Side-chain variants of a minibinder against a bacterial sensory transduction regulator

The target was a sensory transduction regulator from Alphaproteobacteria, or possibly one domain of it: MTQNVATDLPELGDPIELVARFVVRQDWFLKQTRAGSVLVDVPGQWGTYQLSVDWQDELQTLSVRATLDLLFDDVPLPRLETLLSDLNSHLFLGHFRLTPDQRQVQLHYVLPLRGAGGATPEQIEDVVDILLGQCEQAAPAFAQLVFTPDRPASSARLVMAPVAGEA

The starting design was an 80-residue minibinder: RRPLTLNQALLRYLRDEGYSADIDELGPLFRFSRAFKEKARYYSDPEVVFQKVAAEFGGEPGVARQLRIFRRFLRYLAAQ

Folding the sequences together gives this model.
Amino acid sequence: MTQNVATDLPELGDPIELVARFVVRQDWFLKQTRAGSVLVDVPGQWGTYQLSVDWQDELQTLSVRATLDLLFDDVPLPRLETLLSDLNSHLFLGHFRLTPDQRQVQLHYVLPLRGAGGATPEQIEDVVDILLGQCEQAAPAFAQLVFTPDRPASSARLVMAPVAGEA
Amino acid sequence: RRPLTLNQALLRYLRDEGYSADIDELGPLFRFSRAFKEKARYYSDPEVVFQKVAAEFGGEPGVARQLRIFRRFLRYLAAQ
């Protein structure tokens, strides 16, 4: 009597559970898991990215945010906004934006899943991998801006020199 | 009011101390910061952690200056 329920669709699952499983497979640091939400520290070349994934049940969307490990407190907003505009015009997925406290930059992407019945592991892996890869590609420019915020890009080539007298 | 991460504190230190660098010279410092944070999960003495970081990267050509800068940064943090 039990029927093998076969579907023509790919294997579908709870997006948040799939994220958690992917994070565990990557051996990333899972900081928090609760219903509809995952918070992860991801090591990268330019710092530790904070990956926040949230299910928005009313809209049936998965919100994925990756926050750079940089602070922009001392960067003039026009300089930062110019870099954001330039980088965003070349992104494959999502957009960089300032966090509400205006201290950090995050890459944000929303995956609509209404009518899909879940996500595939491959969808989750691709979204996370693409967003983190874009963070890795962009982070040097953001780091350089934080390090020399009042300099034009053409004059950013500087010589590393220690302070004399080493205190 | 969130405490700074090690990477955030490093960049602030470099800027405040007047270091000049291009992004290629900053890269090793970011790698040291990451390695330090990871090893600090297993060792409590920051000097031991630094020696582990230095041992991991000490064979790379061209990073000796950045290791000295990173050690100076760690001493600065300890003095806070």

All structures and effects described here were predicted, and none rests on measurement.

In the starting model, the binder's first two helices and nearby loops covered a hydrophobic patch that included target Trp46, Leu70, Leu71, Ala143 and Phe147. Beside it, target Asp69 accepted hydrogen bonds and target Asp74 formed a salt bridge. Each candidate carried mutations in the binder and was compared with the design it came from, the current lead.

With Arg72→Ala introduced, the predicted affinity for the target held steady. Neither side chain at this position in helix 4 kept a lasting contact with the target. Although the pose shifted, the starting design remained the current lead.

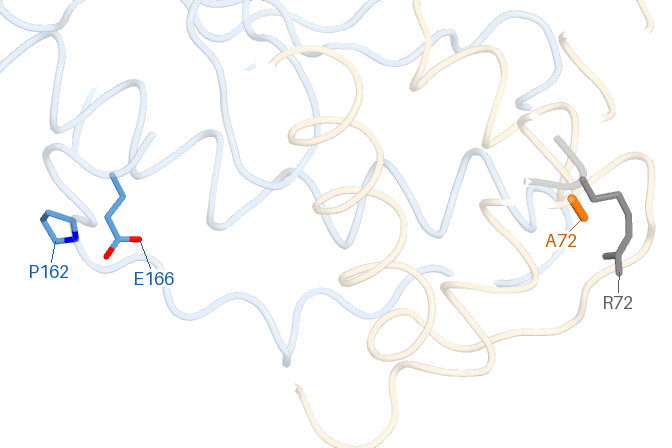
Arg72→Ala, with the old side chain in gray, the new one in orange, and target Pro162 and Glu166 in blue. Only one of the repeated predictions is pictured each time, with dashes for its possible hydrogen bonds; some don't hold up in repeat predictions, and the text doesn't count them.

Computed binding for Ser20→Val was essentially unaltered. The pose shifted again, but valine, like serine, only grazed target Phe147 from this loop position, so its hydrophobic surface probably went unused. The mutation was not kept.

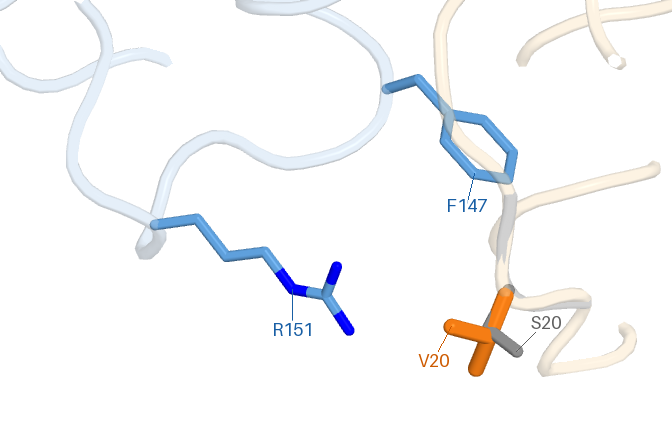
Ser20→Val with target Phe147 and Arg151, the old binder laid onto the new pose.

The Arg15→Met + Glu25→Asp candidate was predicted to be a worse binder than the current lead. Arg15, in helix 1, had formed the salt bridge with target Asp74 and rested against target Pro149, whereas Glu25, in helix 2, had no steady partner. The candidate gave no reliable pose, but losing the charge pair to neutral methionine seemed the likelier cause.

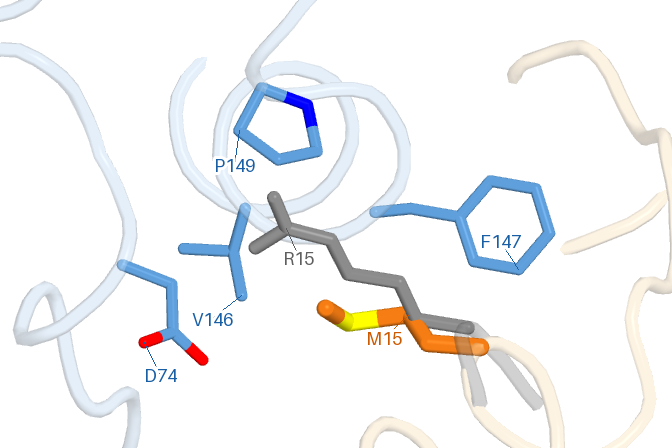
Arg15→Met with target Asp74, Val146, Phe147 and Pro149.

The Gln8→Tyr + Asp22→Val candidate engaged the target far less strongly in the model than the current lead did, and could not be placed with confidence. From helix 1, Gln8 had hydrogen-bonded to target Asp69 while lying against target Leu70 and Leu71. The loop residue Asp22 had only brushed target Arg157. A bulky ring may have fitted poorly where the slender amide lay, although the two mutations were not separated.

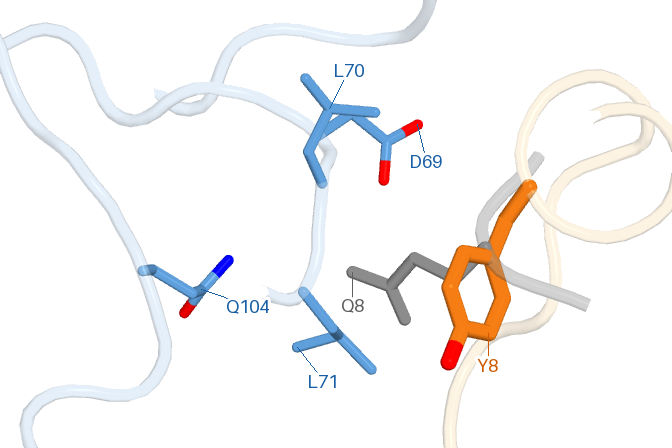
Gln8→Tyr with target Asp69, Leu70, Leu71 and Gln104.

Following Asn7→Leu, the binder was expected to hold the target about as tightly as before. This helix 1 position lost its hydrogen bond to the backbone of target Asp69 but still leaned on that residue, suggesting that the bond was dispensable. The current lead stayed unchanged.

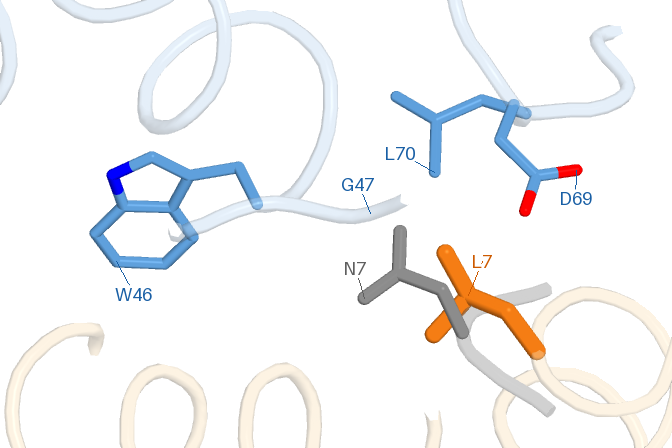
Asn7→Leu with target Trp46, Gly47, Asp69 and Leu70.

In the model, Gln8→Ile + Arg72→His appeared to leave the binder worse at binding, with no dependable pose. Position 72 had already tolerated alanine, so suspicion fell on position 8, where isoleucine could not replace glutamine's hydrogen bond to target Asp69.

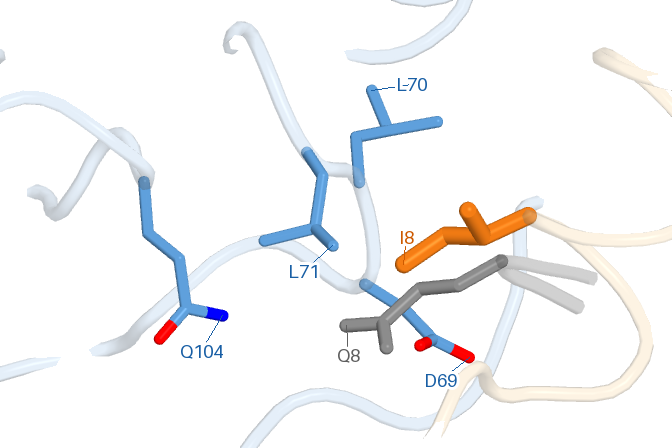
Gln8→Ile with target Asp69, Leu70, Leu71 and Gln104.

With Ala21→Leu + Leu29→Phe introduced, the predicted affinity rose, and this candidate became the current lead. Loop position 21 lay against target Phe147 before and after, while binder position 29, in helix 2, made no steady contact in either form. The larger leucine plausibly covered the target's aromatic ring better, but the gain could be assigned only to the pair.

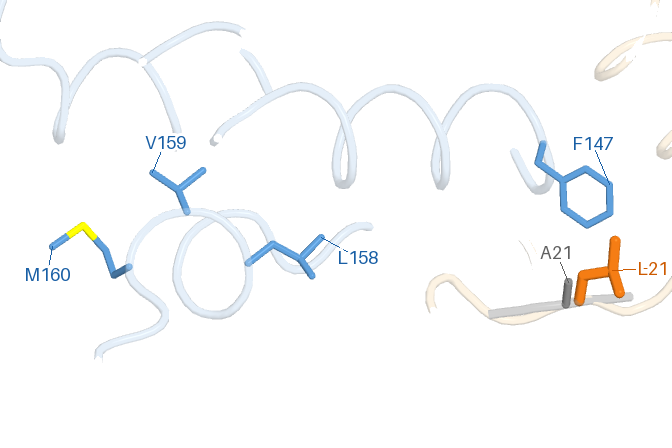
Ala21→Leu with target Phe147, Leu158, Val159 and Met160.

The computation for Asn7→Arg gave far weaker binding and no trustworthy pose. In the current lead, Asn7 lightly touched target Trp46, Gly47 and Asp69. Since leucine had been tolerated earlier, arginine's length or charge was a more likely problem than the loss of asparagine.

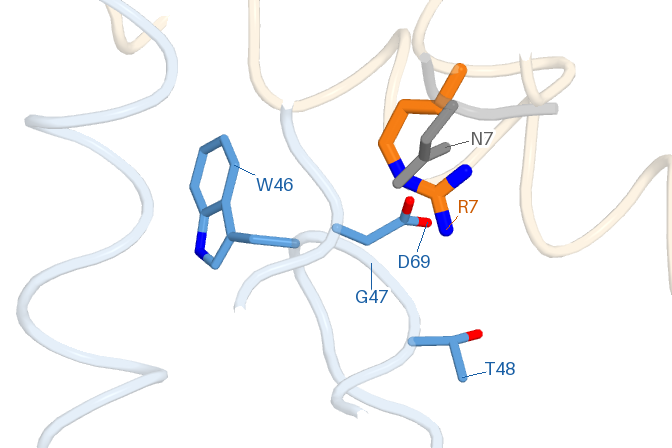
Asn7→Arg with target Trp46, Gly47, Thr48 and Asp69.

The Arg15→Tyr + Asp22→His candidate was modelled as a far worse binder than the current lead, and its placement was uncertain. Arg15 had paired with target Asp74, lain against target Phe147 and hydrogen-bonded to the backbone of target Val146, whereas Asp22 had merely skimmed target Gln144. Both candidates lacking Arg15 had now lost ground, which suggested a need for its long, positive side chain, though neither isolated it.

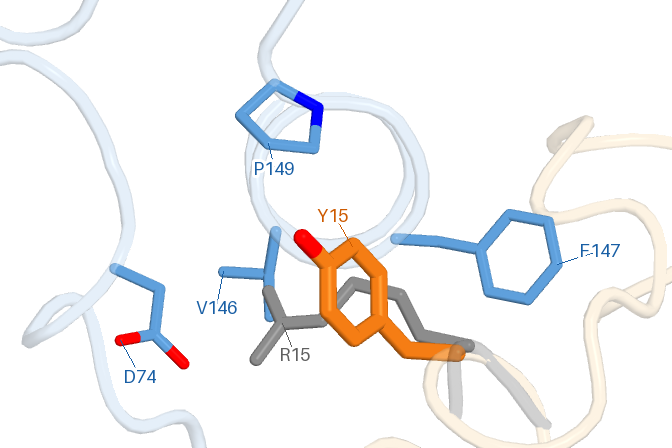
Arg15→Tyr with target Asp74, Val146, Phe147 and Pro149, the variant laid onto the earlier design's pose.

The Thr5→Ser candidate was predicted to engage the target about as strongly as the current lead did, and was not kept. Serine preserved this loop's hydrogen bond to target Asp69 without threonine's packing, so the hydroxyl seemed sufficient. Elsewhere, binder Leu11 gained contact with target Val146 and Phe147, while binder Phe30 lost contact with target Leu70.

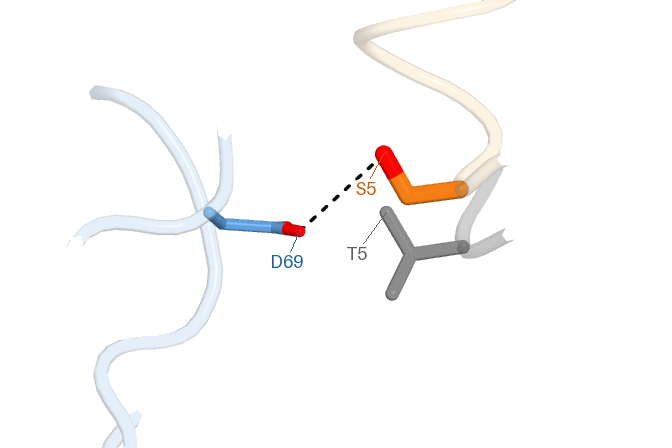
Thr5→Ser with target Asp69.

Following Leu21→Trp + Phe30→Gln, the binder was expected to bind far less tightly, and no reliable pose emerged. Leu21 had rested on target Phe147, and Phe30, in helix 2, had nestled among target Trp46, Leu70 and Ala143. Tryptophan may have been too large, glutamine may have suited the hydrophobic patch poorly, or both.

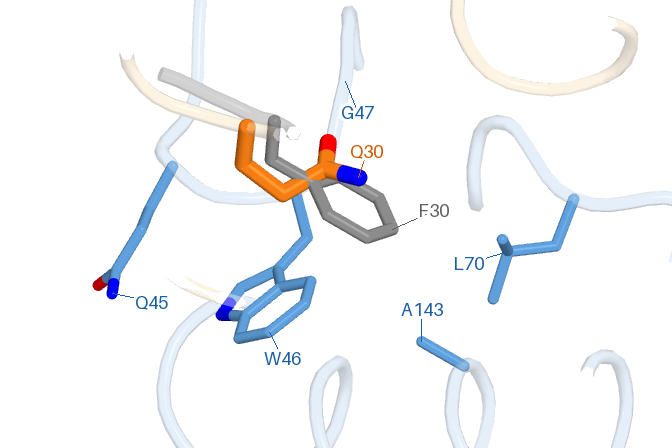
Phe30→Gln with target Trp46, Leu70, Ala143 and neighbors.

In the model, Phe30→Ala alone appeared to leave the binder far worse at binding, again without a credible pose. A methyl group could hardly span target Trp46, Leu70 and Ala143 as the ring had, so the current lead apparently depended on that packing.

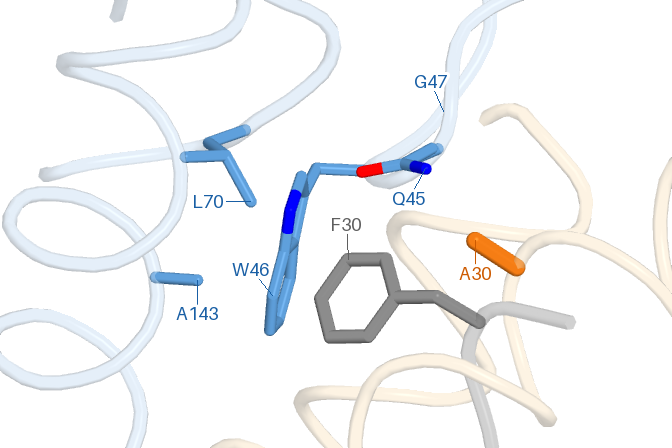
Phe30→Ala with target Trp46, Leu70, Ala143 and neighbors.

With Glu56→Arg introduced, the computed affinity held steady. This helix 3 position had no lasting target contact with either charge, which probably explained the indifference. The mutation was set aside.

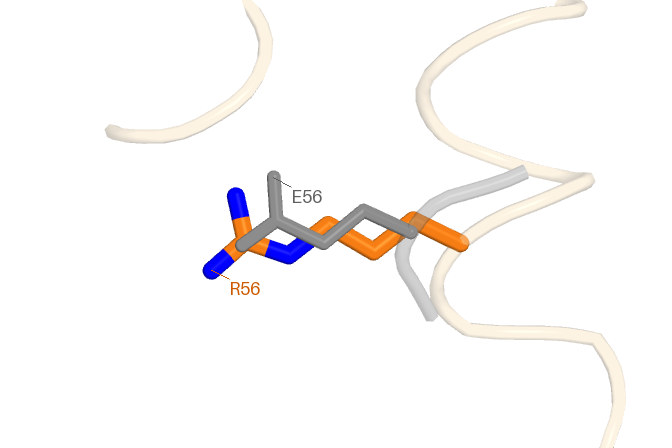
Glu56→Arg, with no target residue close enough to be drawn.

Computed binding for Gly27→His was far tighter, and this candidate became the current lead. Glycine, in helix 2, had scarcely reached target Trp46. Histidine settled against that residue and hydrogen-bonded to the backbone of target Gln45, while binder Arg34 gained a hydrogen bond to the backbone of target Gly44. A polar aromatic ring seemed well suited to a loop offering both an indole and accessible backbone groups.

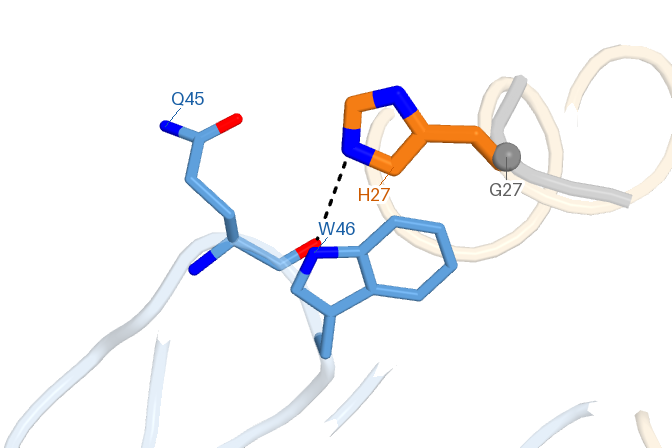
Gly27→His with target Gln45 and Trp46.

The Leu11→Ile + Arg34→Val candidate was predicted to be a better binder than the current lead, and replaced it. Position 11, in helix 1, still only grazed target Val146 and Phe147. Val34, in helix 2, gave up the bond to target Gly44 but lay against target Gly47 as well as Pro43. Binder Lys37 gained a salt bridge with target Asp41, binder His27 added a hydrogen bond to target Gln45, and packing against target Asp69 passed from binder Thr5 to Asn7. The compact valine may have let helix 2 seat better, although neither mutation was tested alone.

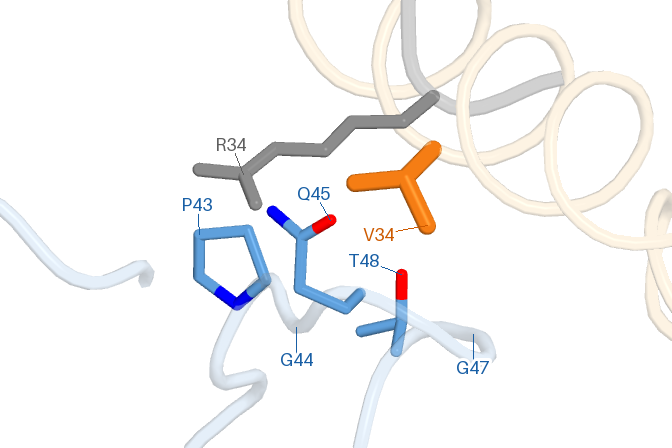
Arg34→Val with target Pro43, Gly44, Gln45, Gly47 and Thr48.

The Phe30→Ser candidate engaged the target about as strongly in the model as the current lead did, and was not kept. Serine retained contact with target Trp46 but not Leu70 or Ala143. Binder Leu4 and Ile11 gained packing with target Leu71 and Phe147, respectively, and binder Asn7 traded packing against target Asp69 for a hydrogen bond to the backbone of target Trp46. The contacts did not fully explain the contrast with alanine, but the grip added around binder His27, Val34 and Lys37 may have made the ring less necessary.

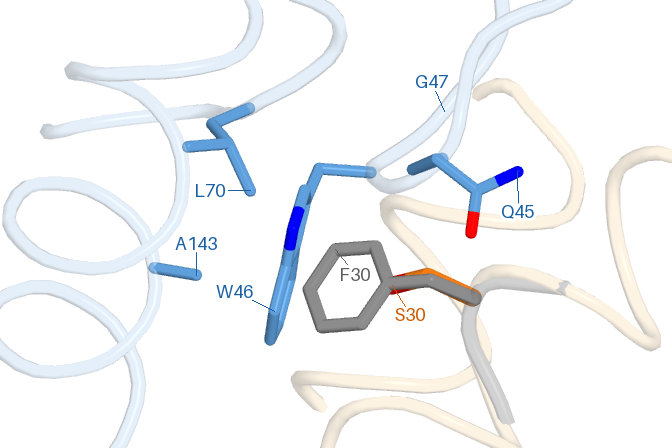
Phe30→Ser with target Trp46, Leu70, Ala143 and neighbors.

Following Val34→Ser + Lys37→His, the binder was expected to bind about as tightly as the current lead, which stayed in place. Ser34 lost contact with target Pro43 but hydrogen-bonded to the backbones of target Gly44 and Gly47. A turn further along helix 2, His37 replaced the salt bridge to target Asp41 with a hydrogen bond and stayed against target Thr48. Binder Glu38 left target Pro43 and approached the like-charged target Asp27, whose backbone gained a hydrogen bond from binder Arg41. Gains and losses apparently cancelled.

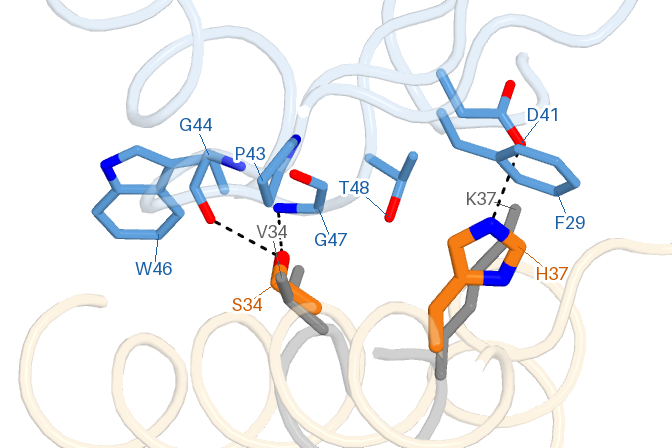
Val34→Ser + Lys37→His with target Asp41, Pro43, Gly44, Gly47, Thr48 and neighbors.

The best design overall therefore carried Leu11→Ile + Ala21→Leu + Gly27→His + Leu29→Phe + Arg34→Val. It was predicted to bind far better than the start, with a confidently modelled interface, and had this sequence: RRPLTLNQALIRYLRDEGYSLDIDELHPFFRFSVAFKEKARYYSDPEVVFQKVAAEFGGEPGVARQLRIFRRFLRYLAAQ

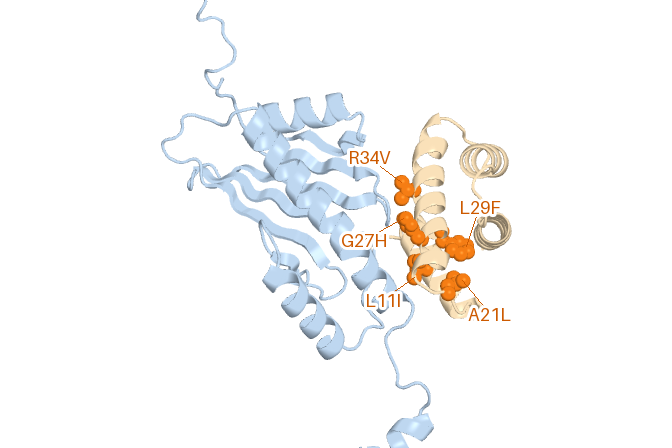
The final complex, with the target in pale blue, the binder in pale orange, and side chains that differ from the start as orange spheres.

Against this target, the predictions favored hydrophobic cover flanked by polar contacts. Binder Leu14, Leu21 and Leu26 gathered around target Phe147, while binder Ile23, His27 and Phe30 met target Trp46. The clearest single gain came from histidine at position 27, which could both pack and hydrogen-bond. Further along helix 2, the models favored a small side chain at 34 and a residue at 37 able to bond with target Asp41. Near the binder's N terminus, they supported a hydroxyl at 5 for target Asp69 and, on the evidence of paired mutations, glutamine at 8 beside target Leu70 and Leu71 and arginine at 15 for target Asp74.

The predictions argued against arginine at binder position 7 and against shrinking Phe30 before the rest of helix 2 was well anchored. Tryptophan at 21 and glutamine at 30 were disfavored together, and the mutations tried alone at peripheral positions 20, 56 and 72 offered no predicted benefit.